Substitutions in a nanobody designed against a cupin domain protein

The target is a cupin type-2 domain-containing protein from Eggerthellaceae.

Target sequence: MPVYKNRETQRVEKVNGGEGFMIRDRLLSEEKIAEVGGKCTYISQITVEPASSLGIHKHEGECELYFVTSGKALYTENDVEYEVVPGDAMLCESGSTHGIKNASDTEPLTFVAVIMQDPE

Starting nanobody (both chains are numbered sequentially, with no antibody scheme): QVQLVESGGGLVQAGGSLKVSCAASGRTLGSLVFAWFRQAPGKEREFVSGISGSGDTYYADSVKGRFTISRDNTKNTVSLQMDSLKPEDTAVYYCAAVFDPYNVGTRPSDYFYWGQGTQVTVSS

This is the structural model for those sequences.
């Protein structure tokens, strides 16, 4: 069946040295990514709980795209902070650092995260 | 996609040192998390050490201060330096990996790619 329903999620605390919790919903399993992903090595829907954040981290040999689907956030890349809202996309390229903080104490932040390997 | 090959196992006396290595196939993989697990006869695989794509290191309490995990990006290898070895460290050591930008898991089910293992035997 080509529609992936009822995926298992994982609640993770203090991701990359951040605060609070996020919920990870892998849109494609590790098995499916290995089968069809090509340069895409990771694709998930992430829910960052109120007052929570994903800590600053660096990408090497890969880039990571965030696409915000609901809520509002403070996105940091290379020590510069941006306010982001649903519909915004952010690409952290290889060699850069980034992180994202839920800007709300009461509402969840959701976004899609995609990681792609650098060209060979 | 990713193949893992361990090496460096062997026989060593208690108090000695040994280094096991894991060669990963392919390219530099920044979000690839590596871990070492071990399995003694009759026991479940247990987490030994892990290293994130960003280089953060994690250790089981039983090996903290004695084992050091490291990563060599130029050789695409992950190594575990094991010092002050004890007979209870005797096990097959497995290299494991998964693409995970957010978490270094401590359960075997958190990892997708596995090597075949290398035997480490510590004699008393």
């Amino acid at each position: 069946m080509p529609v992936y329903k009822n995926r298992e999620t994982q609640r993770v605390e203090k991701v990359n040295g951040g605060e609070g919790f996020m919920i990870r919903d892998r849109l494609l399993s590790e098995e499916k990514i290995a089968e069809v992903g090509g340069k895409c090595t990771y694709i998930s829907q992430i829910t960052v709980e109120p007052a929570s954040s994903l800590g600053i981290h660096k990408h090497e040999g890969e880039c990571e795209l965030y696409f915000v689907t609901s809520g509002k956030a403070l996105y940091t890349e290379n020590d510069v902070e941006y306010e982001v809202v649903p519909g915004d996309a952010m690409l952290c390229e290889s060699g850069s650092t980034h992180g994202i903080k839920n800007a709300s104490d009461t509402e969840p932040l959701t976004f899609v995260a995609v990681i792609m390997q650098d060209p060979e | 996609q990713v193949q893992l090959v361990e090496s460096g196992g062997g026989l060593v006396q208690a108090g000695g040192s040994l280094k096991v290595s894991c060669a990963a196939s392919g390219r530099t993989l920044g979000s690839l998390v590596f871990a070492w697990f071990r399995q003694a006869p009759g026991k479940e695989r247990e987490f030994v050490s892990g290293i994130s794509g960003s280089g953060d290191t994690y250790y089981a309490d039983s090996v903290k201060g004695r084992f050091t995990i490291s990563r060599d990006n130029t050789k695409n290898t992950v190594s575990l330096q094991m010092d002050s070895l004890k007979p209870e460290d005797t096990a097959v050591y497995y290299c494991a990996a998964v693409f995970d930008p957010y978490n270094v898991g401590t359960r075997p089910s958190d990892y997708f790619y596995w090597g075949q293992g290398t035997q480490v035997t510590v004699s008393s």

All structures, and all gains or losses in binding, are computed rather than measured.

Variant 1 substitutes D to E at position 100, in CDR3 of the starting nanobody, which is the initial reference. D100 forms salt bridges with target R24 and R26. The predicted effect on binding is neutral, and the reference is unchanged. E100 pairs with the same arginines, whose flexible side chains probably accommodate the longer acid.

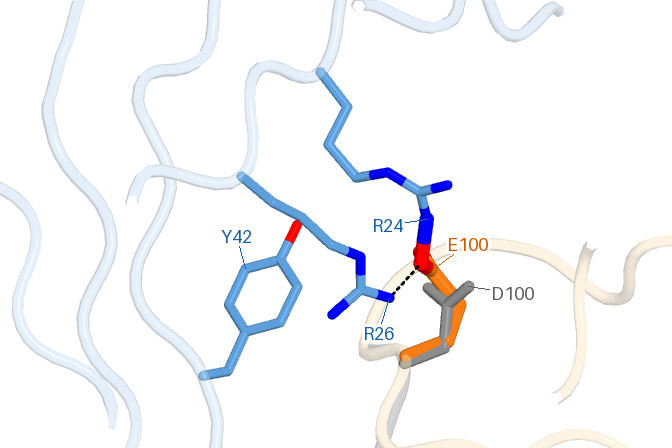
D to E at position 100 beside target R24, R26 and Y42, with the old side chain gray, the new one orange and target residues blue. Here and below, any dashes link polar atoms that lie close in one sampled model; the description keeps to bonds found in a majority of the models.

Variant 2 substitutes Y to H at position 113, a CDR3 residue that only grazes target A34. Upon this change, the complex is predicted to form about as readily, so Y113 stays. H113 makes no persistent contact, suggesting that little is at stake at this edge of the interface.

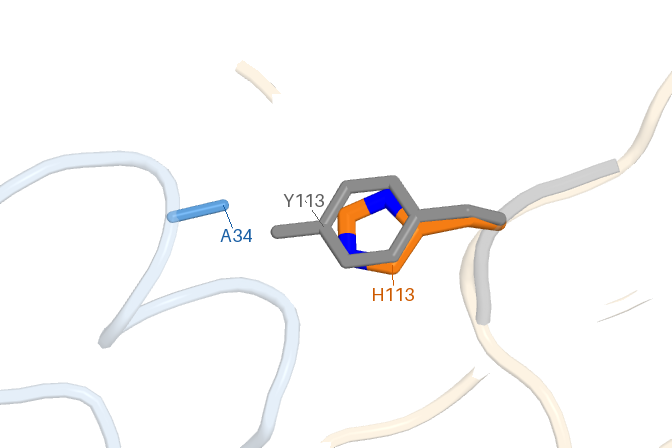
Y to H at position 113, beside target A34.

Variant 3 substitutes Y to T at position 102 in CDR3. The tyrosine lies against target V15, M22, Y42, I46 and L54 and hydrogen-bonds to E64. Predicted binding holds, and the reference stands. T102 retains only V15 and M22 from that set and adds a hydrogen bond to target R24, while binder L29 loses contact with target Q117. The new bond may offset some lost packing, but the contacts do not fully explain the tolerance.

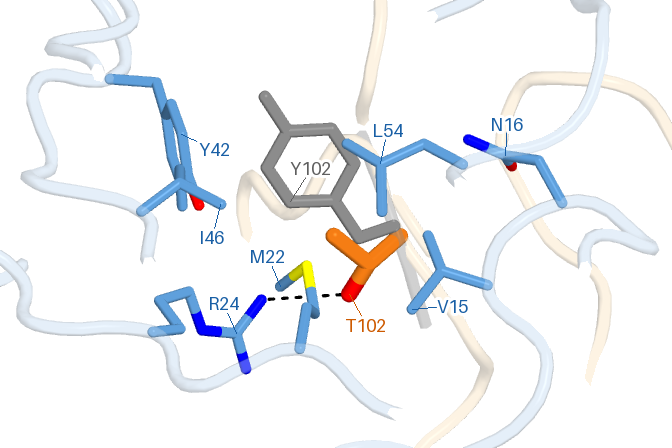
Y to T at position 102, among target V15, M22, R24, Y42, I46 and L54.

Variant 4 combines F to H at position 99 with D to S at position 100. In CDR3, F99 rests on target T41 and bonds through its backbone to R26, while D100 pairs with target R24 and R26. The modelled nanobody binds much as before, and neither substitution is kept. H99 adds packing and hydrogen bonds with target E30, and S100 hydrogen-bonds to R24. Binder N103 also bonds to R24, and binder T28 meets T41, although L29 leaves target Q117. These gains may compensate for the missing salt bridges.

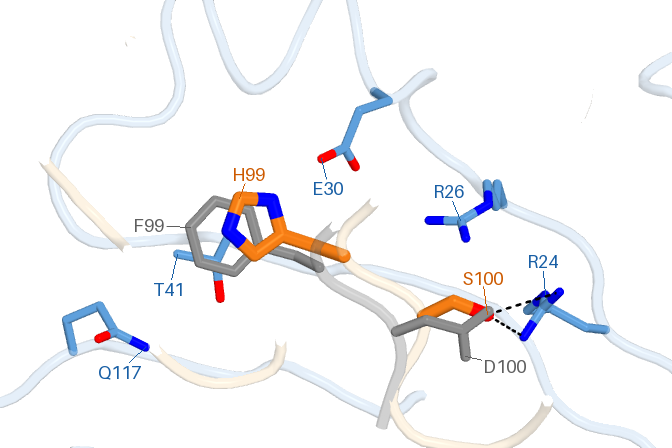
F to H at position 99 and D to S at position 100, near target R24, R26, E30 and T41.

Variant 5 substitutes G to S at position 30 in CDR1, where glycine shares a backbone-to-backbone hydrogen bond with target E60. The predicted effect is strongly favorable, and this variant becomes the reference. S30 preserves that bond, fits against target H59 and E60, and adds hydrogen bonds to the E60 backbone and to E62. Binder R27 also bonds to the backbone of target P119. The small hydroxyl side chain probably anchors CDR1 by reaching polar groups that glycine cannot.

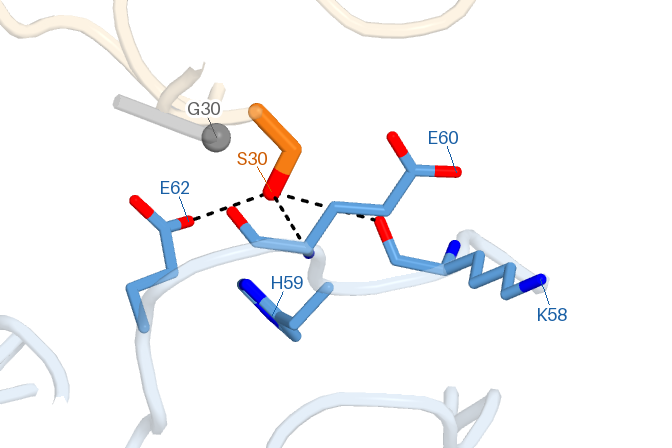
G to S at position 30, beside target K58, H59, E60 and E62.

Variant 6 pairs V to L at position 98 with P to R at position 101, both in CDR3. V98 touches target E30, while P101 sits against target Y42 and I115 and bonds through its backbone to N16. With these substitutions, the complex is predicted to form far less readily, and both are dropped. The nanobody cannot be placed reliably, so its new contacts are unknown. Crowding by either larger residue, or loss of proline's rigidity, could be responsible.

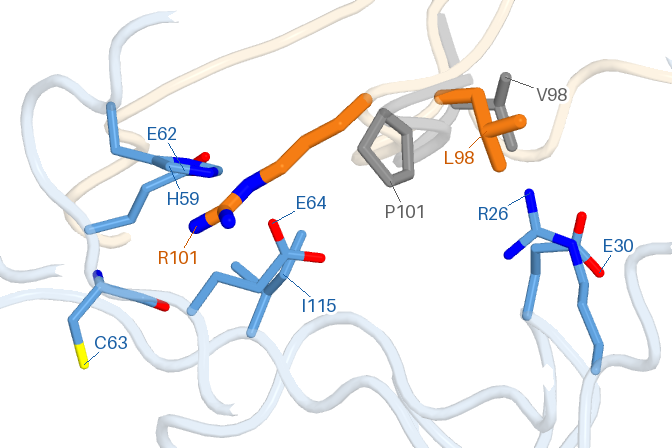
V to L at position 98 and P to R at position 101, superimposed on the reference pose near target E30, E62, E64 and I115.

Variant 7 changes S to H at position 30 and S to L at position 31. Both CDR1 serines hydrogen-bond to target E62, and S30 also engages H59 and E60. Predicted binding worsens sharply, so the serines remain. No dependable binding geometry emerges. Bulkier residues plausibly disrupt the close polar fit around E62, and a leucine side chain cannot hydrogen-bond, but the two effects are not separated.

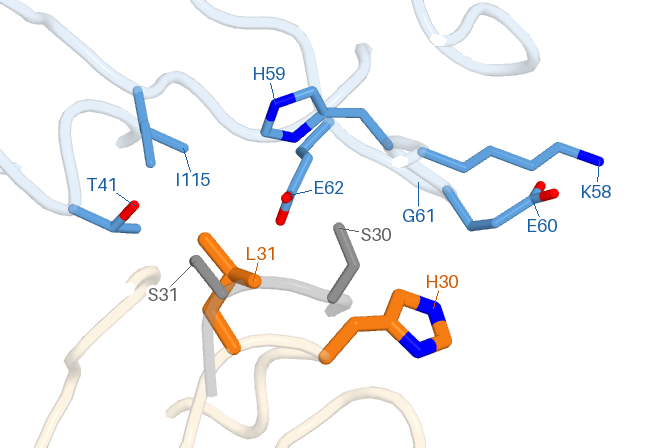
S to H at position 30 and S to L at position 31, near target H59, E60 and E62.

Variant 8 makes F to H at position 99 alone, replacing the ring that rests on target T41. The nanobody is expected to bind about as before, and the reference keeps F99. H99 maintains the T41 contact and the backbone bond to target R26 and adds packing and hydrogen bonds with E30, which binder Y113 now also touches. The new bonds may do little more than replace bonds to water.

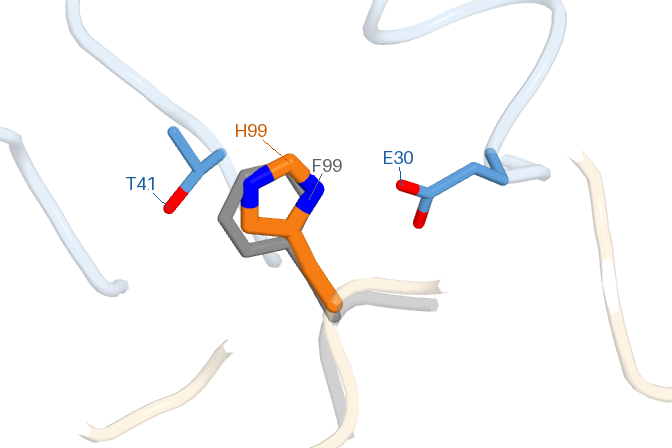
F to H at position 99, beside target E30 and T41.

Variant 9 combines S to G at position 30 with P to L at position 101. S30 engages target H59, E60 and E62, and P101 contacts target N16, Y42 and I115. The computed effect is strongly unfavorable, and the pair is discarded. The modelled arrangement is too uncertain to assign contacts. Undoing the gain of variant 5 probably accounts for some of the decline, and the share due to leucine is not isolated.

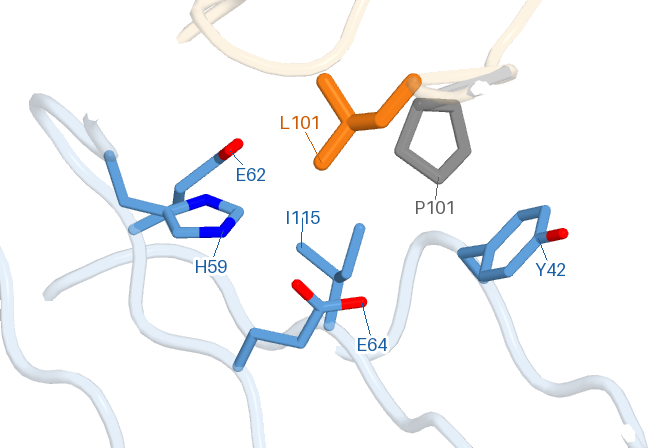
P to L at position 101, among target Y42, H59, E62, E64 and I115.

Variant 10 substitutes F to R at position 99 and Y to W at position 102. F99 contacts target T41 and R26, and Y102 occupies the largely hydrophobic pocket around target M22, Y42 and I46. After these changes, the complex is predicted to form much less readily, and neither is retained. No trustworthy pose is available. Tryptophan may be too large for the pocket, or arginine may be repelled by target R26.

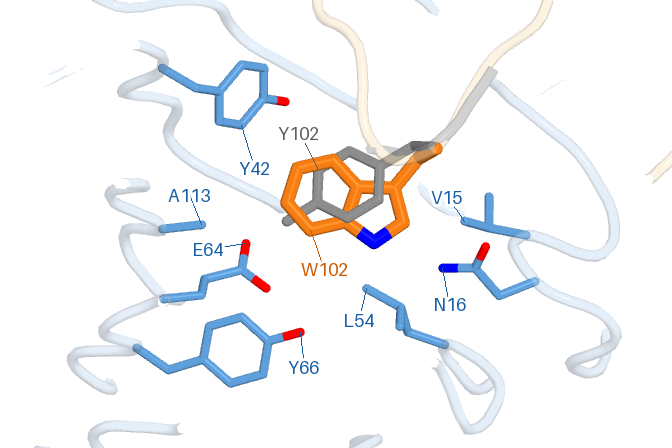
Y to W at position 102, among target V15, Y42, L54, E64 and Y66.

Variant 11 substitutes D to I at position 100, the acid paired with target R24 and R26. Binding with isoleucine worsens greatly in the prediction, so D100 stays. The new contacts cannot be established. Glutamate is tolerated here, as is serine alongside H99, so charge loss alone is an unlikely explanation. More probably, a branched nonpolar side chain fits poorly beside arginines that need polar partners.

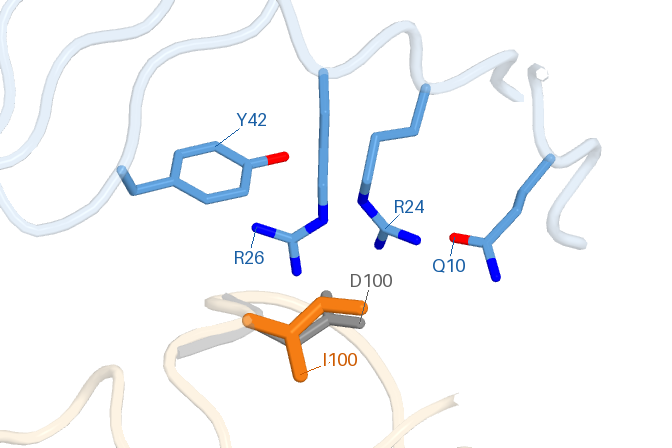
D to I at position 100, near target Q10, R24, R26 and Y42.

Variant 12 joins T to I at position 28 with S to D at position 31, both in CDR1. T28 only brushes target E60 and G61, whereas S31 hydrogen-bonds to E62. The nanobody is now predicted to bind far less readily, and the reference is unchanged. Its position on the target is unresolved. Repulsion between D31 and target E62 is a reasonable explanation, though I28 may also contribute.

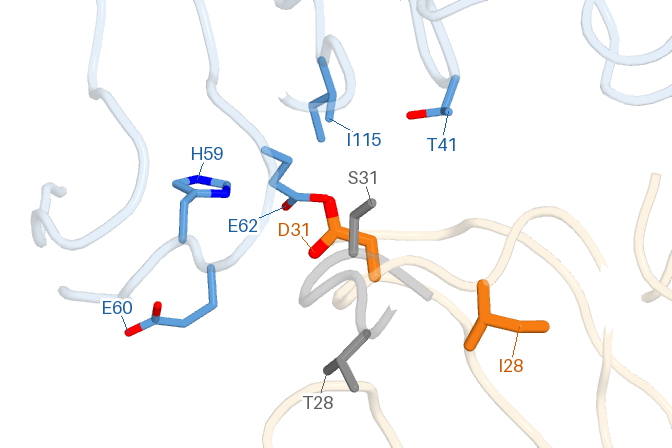
T to I at position 28 and S to D at position 31, near target T41, H59, E60 and E62.

Variant 13 combines F to H at position 99 with N to Y at position 103 in CDR3. F99 contacts target T41 and R26, and N103 touches target V12. The predicted effect is favorable, and both substitutions join S30 in a new reference. H99 again engages target E30, while Y103 lies across target Q10, V12 and R24 and hydrogen-bonds to Q10. Because H99 alone is neutral, the broader reach of tyrosine probably supplies the gain, although Y103 is not tested without H99.

Other contacts shift as well. Binder S54 gains a hydrogen bond to target N16, and D100 loses its salt bridge to R26. Binder R27 trades its bond to target P119 for packing against Q117, close to the like-charged K39.

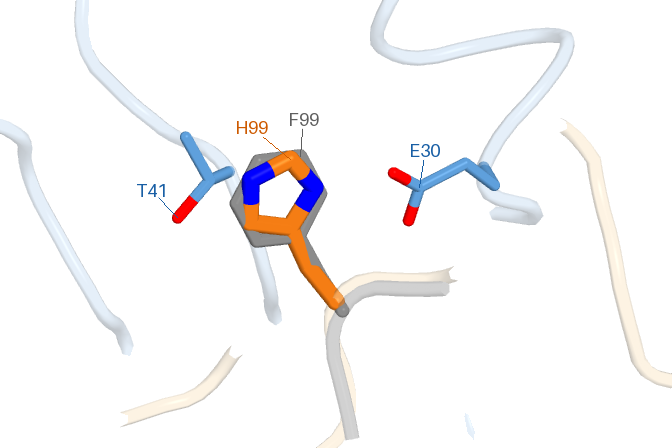
F to H at position 99, with target E30 and T41.

Variant 14 changes V to P at position 98 and Y to L at position 102. V98 touches target E30, and Y102 fills its pocket, hydrogen-bonding to target E64 and Y66 in this reference. Upon substitution, the complex is expected to form far less readily, and neither change is kept. No reliable pose results. Since the smaller threonine is tolerated at position 102, distortion of CDR3 by proline is plausible, but a poor leucine fit cannot be excluded.

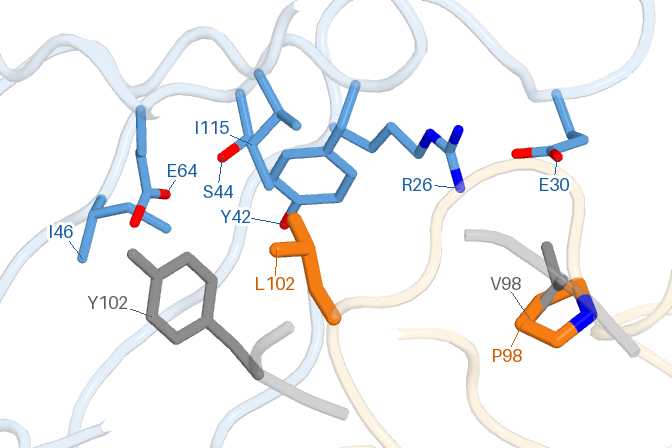
V to P at position 98 and Y to L at position 102, superimposed on the reference pose near target E30, Y42, I46 and E64.

Variant 15 substitutes Y to F at position 102, removing the hydroxyl that bonds to target E64 and Y66. Computed binding holds, and Y102 remains in the reference. F102 keeps target M22, Y42, I46 and L54, loses V15 and gains R24 and A113. In CDR1, L29 leaves target Q117 and S30 loses a bond to the target K58 backbone. The hydroxyl appears dispensable, perhaps because the ring settles into comparable packing.

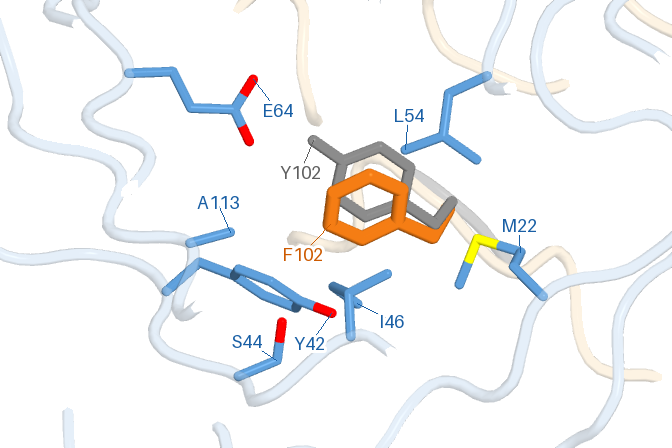
Y to F at position 102, among target M22, Y42, I46, L54, E64 and A113.

Variant 16 substitutes R to Y at position 107, a CDR3 residue that forms a salt bridge with target E8. The nanobody is predicted to bind less readily, so R107 is retained. Y107 finds no lasting partner. Binder D100 gains packing against target R24, but binder R27 loses its packing with target Q117 and a salt bridge to E120, and S30 loses its bond to K58. The missing charge pair with E8 is the simplest explanation, possibly compounded by the CDR1 losses.

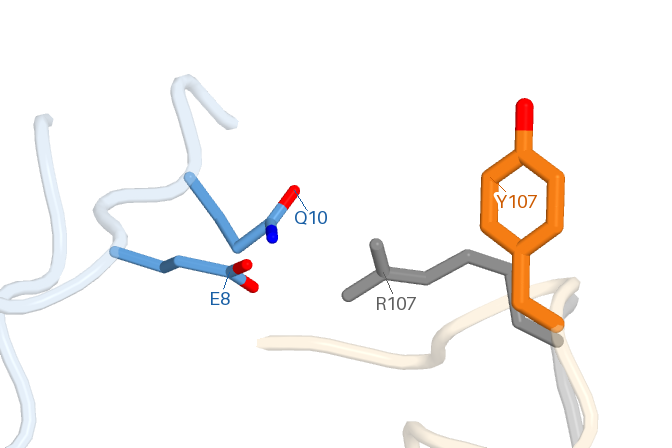
R to Y at position 107, beside target E8 and Q10.

The best design overall is variant 13, which is predicted to bind far better than the starting nanobody. It carries G to S at position 30, F to H at position 99 and N to Y at position 103.

Final sequence: QVQLVESGGGLVQAGGSLKVSCAASGRTLSSLVFAWFRQAPGKEREFVSGISGSGDTYYADSVKGRFTISRDNTKNTVSLQMDSLKPEDTAVYYCAAVHDPYYVGTRPSDYFYWGQGTQVTVSS

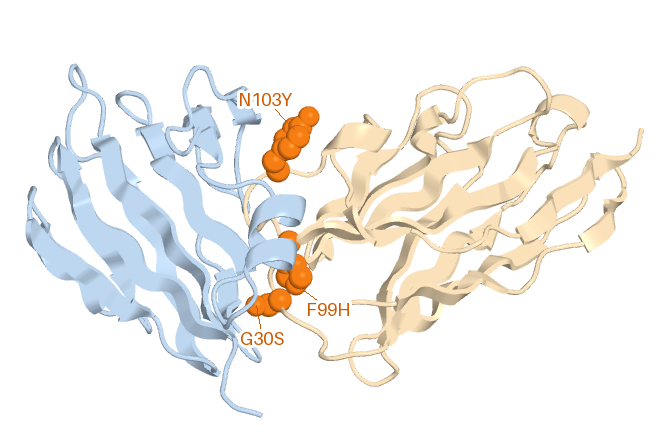
The whole final complex, with the target pale blue, the nanobody pale orange and the side chains that differ from the start as orange spheres.

The predictions favor an interface carried by CDR1 and CDR3. In CDR1, they favor small hydrogen-bonding residues at positions 30 and 31, facing the target stretch from H59 to E62, with serine at position 30 giving the largest gain. In CDR3, they favor an acidic or small polar residue at position 100 beside target R24, tyrosine at position 103 across target Q10, V12 and R24, and arginine at position 107 opposite target E8. Position 99 accepts phenylalanine or histidine. Position 102 accepts tyrosine, phenylalanine or threonine, so extensive contact does not always make a residue irreplaceable.

The predictions disfavor nonpolar isoleucine at position 100 and exchanging the positive charge at position 107 for tyrosine. They also argue against bulk at positions 30 and 31, an acid at position 31, arginine at position 99 together with tryptophan at position 102, and replacing V98 or P101, although these cautions rest only on paired substitutions.